# A nanobody against the flagellar secretion chaperone FliS

The surface covered by this nanobody was mostly helical, with a loop near the target's N-terminus at one edge, and it mixed nonpolar side chains with charges of both signs. It belonged to FliS, a flagellar secretion chaperone from Candidatus Brocadiales. Nothing was measured in a laboratory: every structure and every outcome here was computed.

Target sequence: MKPQKPDSYRKTQIETANPATLIIMLFDRAIALLDKAKKEIQEKDYEQKGYSLTKANEIIAELASSLDMEKGGEIATSLKRLYGFVIQQILDADMNLNTNAIDNAKKVVSELRESWASIKDNPDAVPQNSDNTTSNVDLSG

Starting nanobody (VHH): EVQLVESGGGLVQAGGSLRLSCVASGITIEHDQLAWYRQPPGNERDWVATIFREYKYYADSVKGRFTVSRDNAKNTLYLQMNSLEPEDTATYYCWDEDNEIWGQGTLVTVSS

Modelled complex:
Amino acid sequence: MKPQKPDSYRKTQIETANPATLIIMLFDRAIALLDKAKKEIQEKDYEQKGYSLTKANEIIAELASSLDMEKGGEIATSLKRLYGFVIQQILDADMNLNTNAIDNAKKVVSELRESWASIKDNPDAVPQNSDNTTSNVDLSG
Amino acid sequence: EVQLVESGGGLVQAGGSLRLSCVASGITIEHDQLAWYRQPPGNERDWVATIFREYKYYADSVKGRFTVSRDNAKNTLYLQMNSLEPEDTATYYCWDEDNEIWGQGTLVTVSS
């Protein structure tokens, strides 16, 4: 019997990670998966391309869901629209083997990633210096 | 063709150390999210540690004792296990999240 895919893998990471660092990591993950899918389309590895795009979509959907629970107002609404656009581009890439749609999705996710990285460096960072130091120590270690 | 192969398991006394390796072939793991899991005898597979780029995460039960790392030139994932306890006895598996591949496992037995 094959070992099953871990059901709680992503939930476990969310529960144990610093929230700002987790969000940035999820953007980096989505970008890496989009790059992988583009290469898989070029190599005609359509089964793996499907896995890569599905995983990227799951990450974006989870980010959108987290935003709904924790934040309101115009910023949350605008971010949800951007996530919806990314989801649509990923679906187009999957259905039509459209690498331009991957590029579009990647551009939006990269811009969001940079915006979140800028926010992480603000004075609103977690009051525990050890959490901020731990995030910065990733760069040193 | 694509596989992950763990090694480095064995019998060790409590308080000892082991270093596990997971060598990937048929894929390049540099950009993947990778993890270690363990399955104690008669139990379900439990998460141990995750690495993606510079991001590293650990289960509370191993934090401070275990260190995950990788060597991209050798296409290899590592788990350094220090201060081992009998409760760490398990078969240890590496997991590539991006390709959804399990290794075959390596048994670690910690005697009291």

Residues are numbered sequentially along each chain, not by an antibody scheme. In the starting model, the binder's CDR2 lay over target Met25 and Asp28, while CDR1 met target Arg29. Acidic residues of CDR3 paired with target Lys5, Arg29 and Lys55, and framework residues covered the N-terminal loop. Each round edited the best design so far and was compared with it.

Round 1. Checked in silico, p.Tyr55Gly looked like a large downgrade and was dropped. In CDR2, the binder's Tyr55 had rested against target Met25 and hydrogen-bonded to target Asp28. Glycine offers neither a ring nor a hydroxyl, and the variant could not be placed reliably on the target. The tyrosine probably served both the nonpolar patch and the acid beside it.

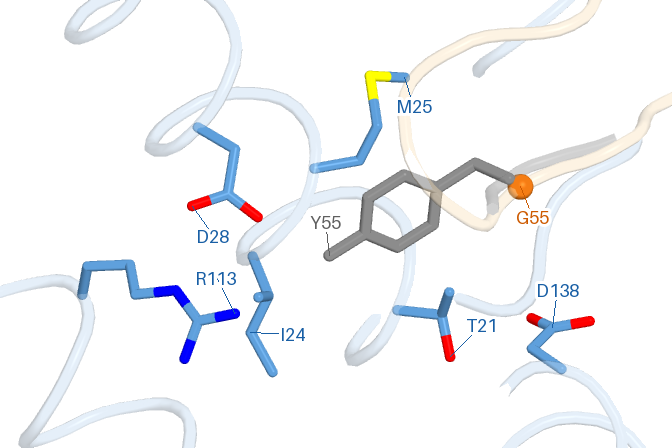
The p.Tyr55Gly variant laid onto the earlier pose near target Met25, Asp28 and Arg113, with the old side chain in gray, the new residue in orange and target residues in blue. Each close-up shows one of several predicted models, with close polar atoms joined by dashes; some don't hold up in repeat predictions, and the text doesn't count them.

Round 2. With p.Gln33Tyr in place, the binder was predicted to bind less well, and the edit was discarded. Gln33, in CDR1, had lain against target Arg29 and hydrogen-bonded to it. A rigid phenol may have been unable to reproduce the geometry of that flexible amide, but no dependable model of the complex emerged to show this.

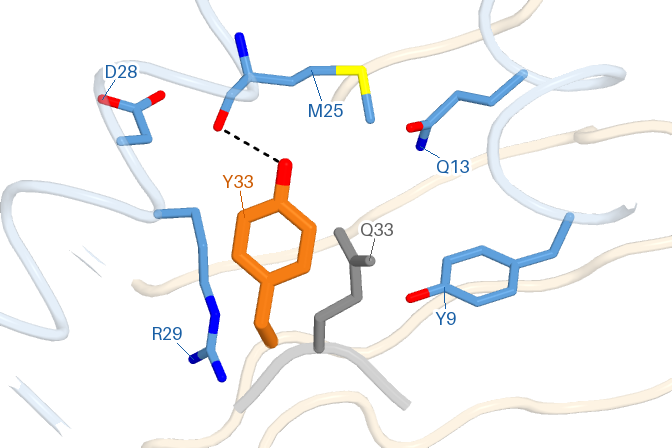
The p.Gln33Tyr edit near target Tyr9, Met25 and Arg29.

Round 3. Together, p.Tyr55Met + p.Glu100Arg shifted predicted binding unfavorably, and neither was kept. Methionine could not supply the hydrogen bond from binder Tyr55 to target Asp28. In CDR3, arginine put a positive charge where Glu100 had formed salt bridges with target Lys5 and Lys55. Either change could have been responsible, and the variant's placement was uncertain.

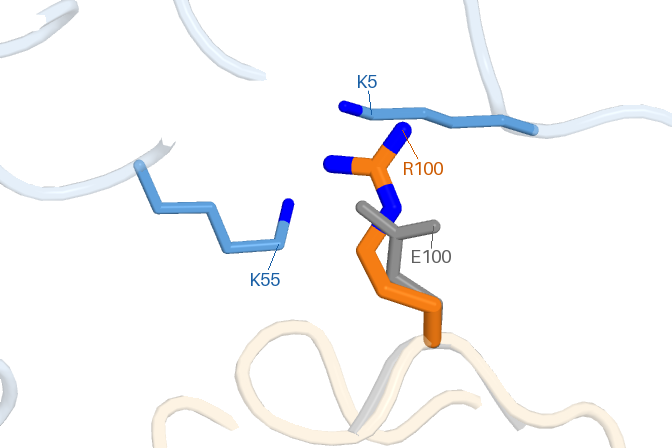
The p.Glu100Arg edit laid onto the earlier pose beside target Lys5 and Lys55.

Round 4. In silico, p.Gln33Trp + p.Glu100Tyr looked like an upgrade, and both edits were carried forward. Binder Trp33 gave up the glutamine's hydrogen bond but spread across target Tyr9, Met25 and Arg29. Binder Tyr100 exchanged the lysine salt bridges for contact with target Tyr51. Elsewhere, binder Glu97 gained a salt bridge to target Arg29, while contacts with target Pro3, Lys5 and Ala32 were lost. The broad indole may have fitted where the phenol of round 2 had not, though the paired edits prevented assigning credit.

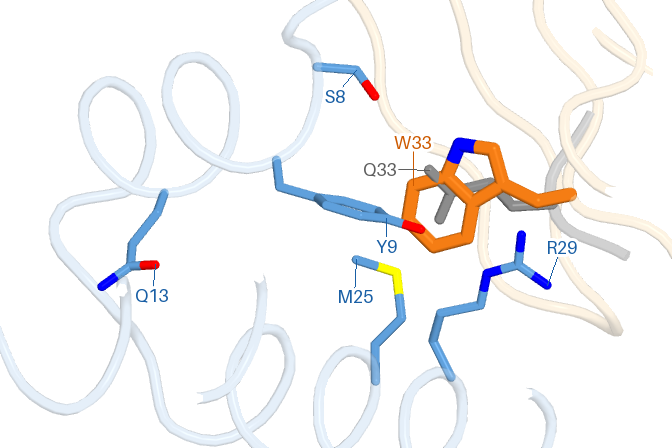
The p.Gln33Trp edit among target Tyr9, Met25 and Arg29.

Round 5. With p.Asp98Ser, the binder was expected to bind far worse, so the aspartate stayed. This CDR3 residue had formed a salt bridge with target Arg29, leaned on target Lys36, and made hydrogen bonds involving backbone to Lys36 and Gln48. The serine variant found no convincing position on the target. A short neutral hydroxyl was probably a poor substitute for a carboxylate between basic side chains.

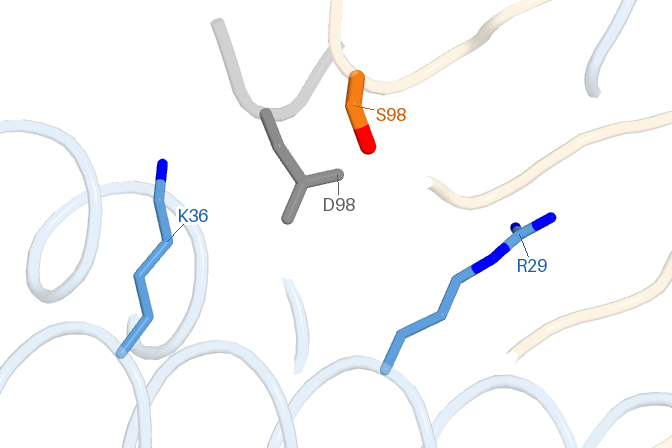
The p.Asp98Ser edit near target Arg29 and Lys36.

Round 6. Placing p.Glu97Asp in CDR3 shifted predicted binding favorably, and it joined the best design so far. The glutamate had hydrogen-bonded to target Tyr9 and formed salt bridges with target Arg29 and Lys55. Aspartate preserved these bonds and added a hydrogen bond to target Ser8 and one involving backbone to target Tyr51. Binder Tyr55 also settled against target Asp28. The shorter acid seemed to fit this polar cluster more neatly, and it has less flexibility to lose on binding.

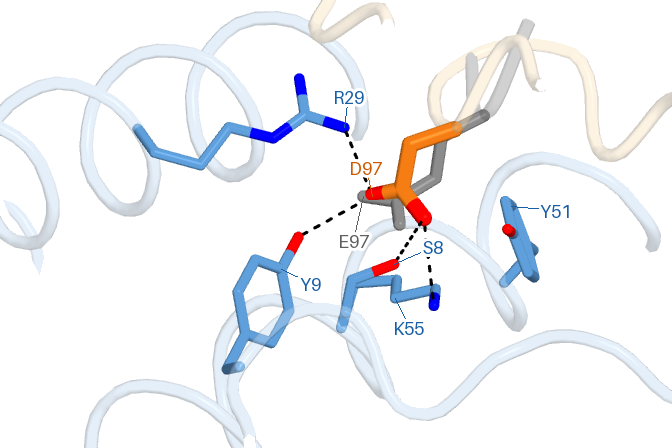
The p.Glu97Asp edit among target Ser8, Tyr9, Arg29, Tyr51 and Lys55.

Round 7. The pair p.Arg53Ser + p.Tyr58Leu came out as a computed downgrade and was set aside. Binder Arg53, in CDR2, had begun with a salt bridge to target Asp28 but by now only grazed Asp28 and Ala32. Binder Tyr58 had just brushed target Thr16. Afterward, the serine had no lasting contact, the leucine skimmed target Gln13, and the binder sat differently. Such faint contacts did not explain the loss.

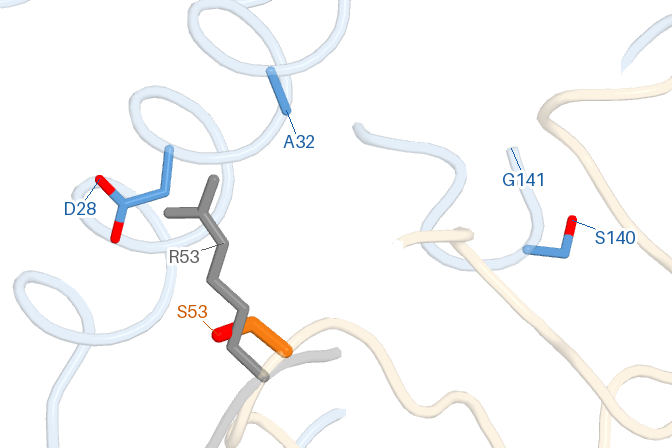
The p.Arg53Ser edit near target Asp28 and Ala32.

Round 8. With p.Arg53Gly alone, the binder was predicted to bind worse, and arginine was retained. Glycine lost the light touch on target Asp28 and Ala32. Binder Tyr55 also stopped packing against Asp28, although framework Trp47 gained contact with target Thr12. A longer side chain at position 53 may have helped hold CDR2 in shape, whereas glycine could have loosened it.

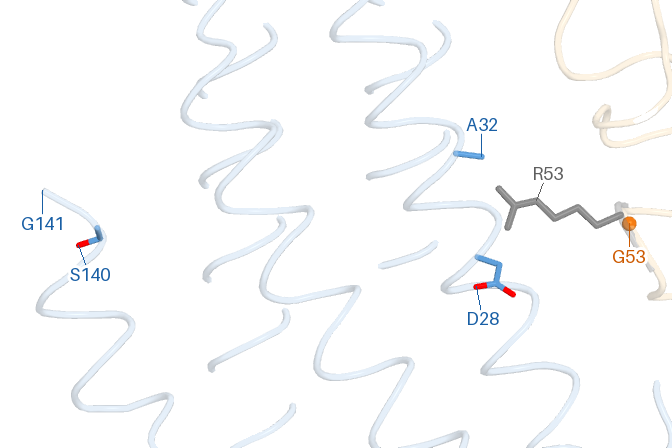
The p.Arg53Gly edit near target Asp28 and Ala32.

Round 9. Introducing p.Tyr58Phe left predicted binding about where it was, and the edit was not adopted. The binder's tyrosine had only skirted target Thr16, and phenylalanine made no persistent contact. The hydroxyl apparently contributed little at this edge of the interface.

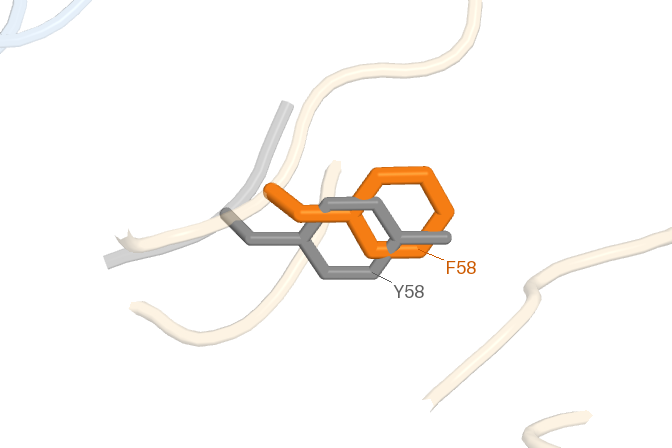
The p.Tyr58Phe edit, with no target residue close enough to be drawn.

Round 10. Checked in silico, p.Trp95Thr looked like a severe downgrade and went no further. The binder's Trp95, in CDR3, had lain against target Lys5 and Pro6. An indole offers a broad face to a proline ring and to the hydrocarbon stem of a lysine. Threonine was probably too small to replace it, and the variant had no trustworthy bound arrangement.

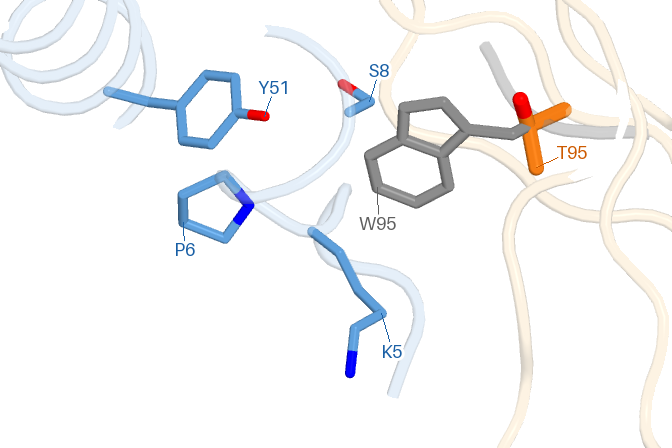
The p.Trp95Thr edit near target Lys5, Pro6 and Ser8.

Round 11. With p.Tyr57Asp, the binder was expected to bind much more weakly, and the edit was rejected. Tyr57, in CDR2, had covered target Ala17, Leu22 and Met25 and hydrogen-bonded to the backbone of target Thr21 and Leu22. The variant could not be positioned with confidence. Stripping water from a carboxylate against such nonpolar neighbors was likely to be costly.

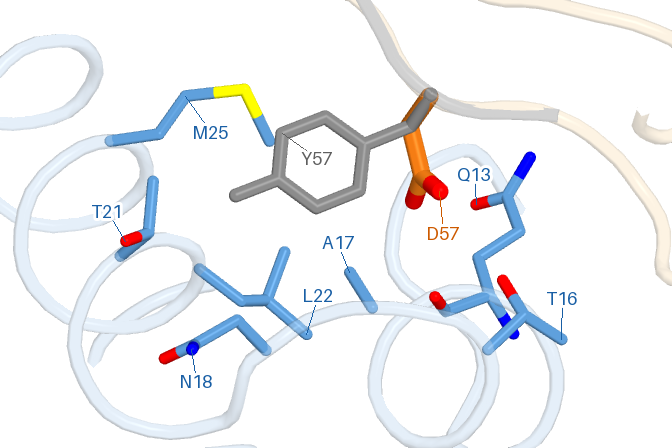
The p.Tyr57Asp variant laid onto the earlier pose near target Ala17, Thr21, Leu22 and Met25.

Round 12. At the same position, p.Tyr57Val shifted predicted binding favorably and was carried forward. Of the tyrosine's partners, valine kept only target Met25. The binder moved on the target, and its Trp47 gained contact with target Thr12. A compact nonpolar side chain may have allowed better seating overall. Taken with round 11, this suggested that the aspartate's charge or polarity had been the trouble, since the ring and its hydrogen bonds proved dispensable.

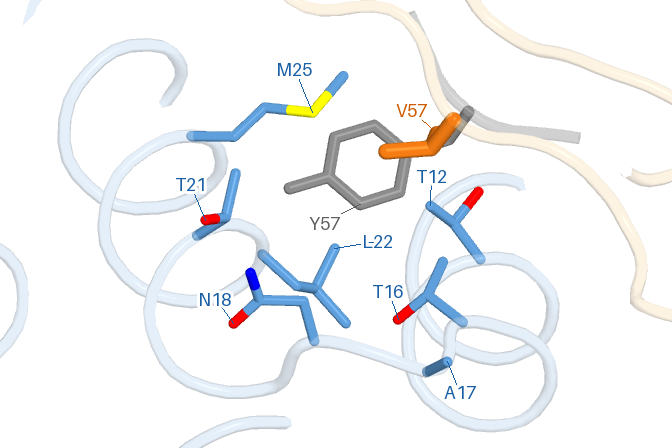
The p.Tyr57Val edit near target Thr12, Leu22 and Met25.

Round 13. In silico, p.Arg53Gln + p.Tyr100Glu looked like a wash, and the best design so far stood. Binder Gln53 grazed target Asp28 much as arginine had. Binder Tyr100 had by now rested on target Lys5, and glutamate restored the original salt bridges to Lys5 and Lys55. Binder Tyr55 also reached target Ile24 and Arg113, and Val57 reached target Leu22. These additions brought no net predicted gain, perhaps because exposed salt bridges compete with water, or because the edits offset each other.

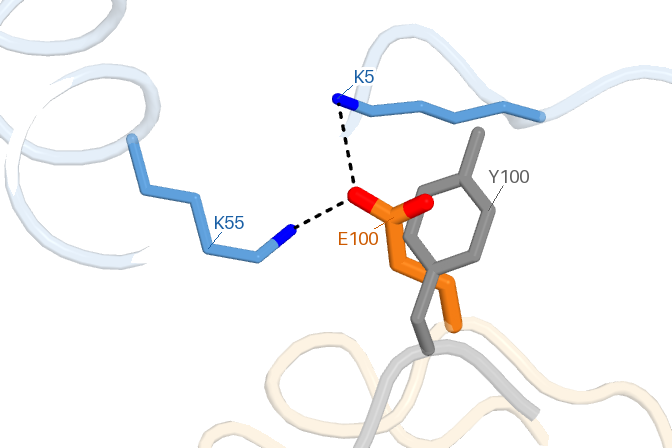
The p.Tyr100Glu edit beside target Lys5 and Lys55.

Round 14. With p.Phe52Trp + p.Arg53Lys, the binder was predicted to bind far worse, and both edits were dropped. Phe52, in CDR2, had nestled against target Met25, Asp28 and Arg29, while binder Arg53 stayed at the margin near Asp28 and Ala32. No reliable complex was obtained. Lysine conserved the charge, so crowding by the larger indole was a reasonable suspect, but neither edit was tested alone.

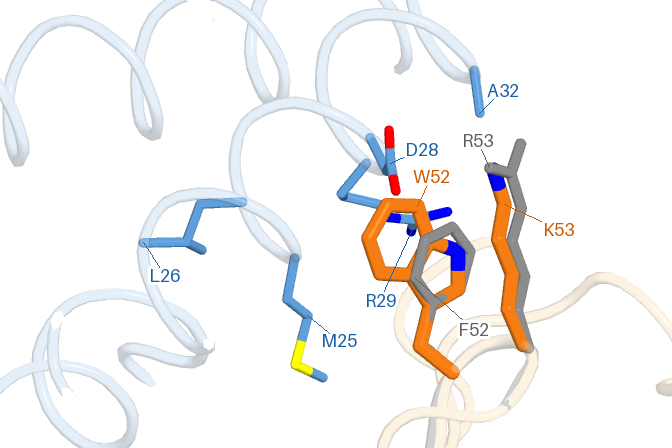
The p.Phe52Trp + p.Arg53Lys variant laid onto the earlier pose near target Met25, Asp28, Arg29 and Ala32.

Round 15. In CDR2, p.Thr50Asn + p.Tyr55Val shifted predicted binding sharply downward, and neither was retained. Binder Thr50 had lightly touched target Thr12 and Met25, and asparagine brushed only Met25. Binder Val55 still met Met25 but lost the tyrosine's packing and hydrogen bond with target Asp28, and the binder's orientation changed. As in rounds 1 and 3, losing the link to Asp28 was a plausible cause, although the asparagine may have contributed.

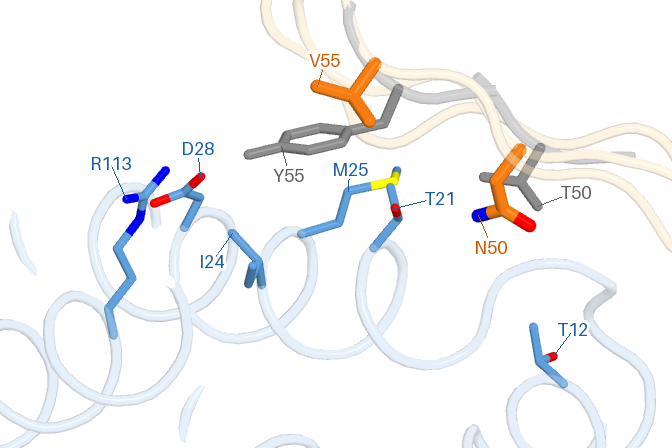
The p.Thr50Asn + p.Tyr55Val edits near target Thr12, Met25 and Asp28.

Round 16. Checked in silico, p.Tyr100Asp appeared to make little difference, so tyrosine remained. The binder's ring had leaned on target Lys5, whereas aspartate formed a salt bridge with that lysine and touched target Tyr51. Binder Asp97 traded a backbone-mediated hydrogen bond with target Lys55 for one with Tyr51. Position 100 seemed to accept either a ring or an acid.

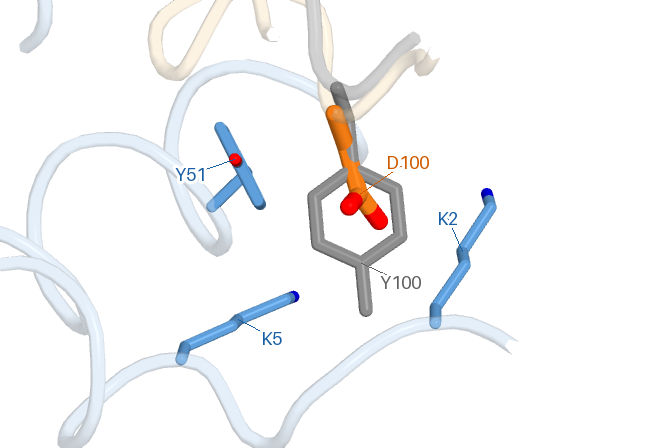
The p.Tyr100Asp edit near target Lys2, Lys5 and Tyr51.

Round 17. With p.Asp98Glu + p.Tyr100Arg, the binder was expected to bind less well, and the pair was discarded. Binder Asp98 had formed salt bridges with target Arg29 and Lys36, but glutamate merely lay against Lys36. Binder Arg100 left target Lys5 for Gln48 and Tyr51. As the binder moved, its Trp33 lost target Tyr9, its Tyr37 and Trp95 lost target Pro6, and Trp33 and Trp47 met the target's C-terminal tail. The longer acid, the added positive charge or both may have displaced CDR3.

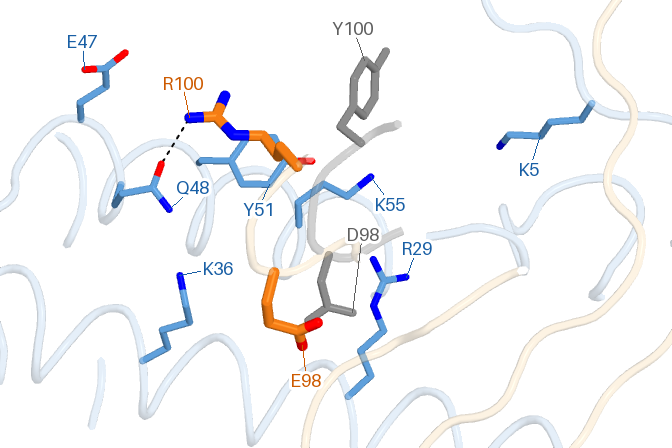
The p.Asp98Glu + p.Tyr100Arg edits near target Lys5, Arg29, Lys36, Gln48 and Tyr51.

The best design overall was that of round 12, carrying p.Gln33Trp + p.Tyr57Val + p.Glu97Asp + p.Glu100Tyr. It was predicted to bind far better than the starting nanobody, although its modelled interface was only moderately certain.

Final nanobody: EVQLVESGGGLVQAGGSLRLSCVASGITIEHDWLAWYRQPPGNERDWVATIFREYKVYADSVKGRFTVSRDNAKNTLYLQMNSLEPEDTATYYCWDDDNYIWGQGTLVTVSS

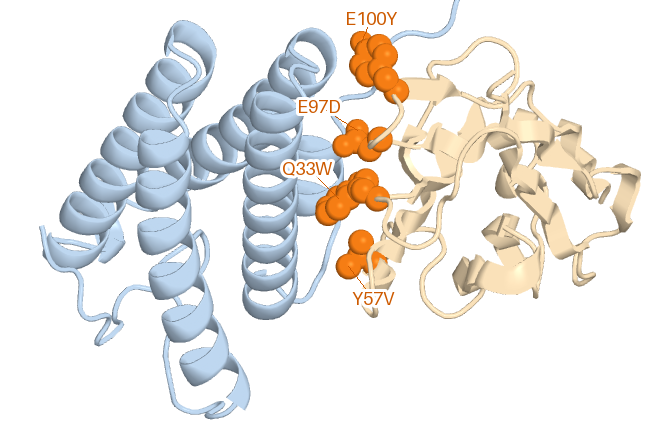
The whole final complex, with the target in pale blue, the binder in pale orange and the side chains that differ from the start as orange spheres.

Against this target, the predictions favored a nonpolar cover for Met25, made by binder Trp33, Phe52, Tyr55 and a compact Val57, with the hydroxyl of Tyr55 reaching target Asp28. They favored short acids at binder positions 97 and 98, both paired with target Arg29, with Asp97 also bonding to target Ser8 and Tyr9 and Asp98 to target Lys36. They also favored a broad ring at binder position 95 over target Lys5 and Pro6, where the unedited framework residues Tyr37 and Trp102 completed the cover. Binder position 58 tolerated phenylalanine, and position 100 tolerated tyrosine or an acid.

The predictions argued against replacing binder Tyr55, shrinking Trp95, neutralizing Asp98, or placing tyrosine at 33, an acid at 57 or glycine at 53. Serine or lysine at 53, tryptophan at 52, glutamate at 98 and arginine at 100 appeared only in unfavorable pairs, so the case against each was less certain.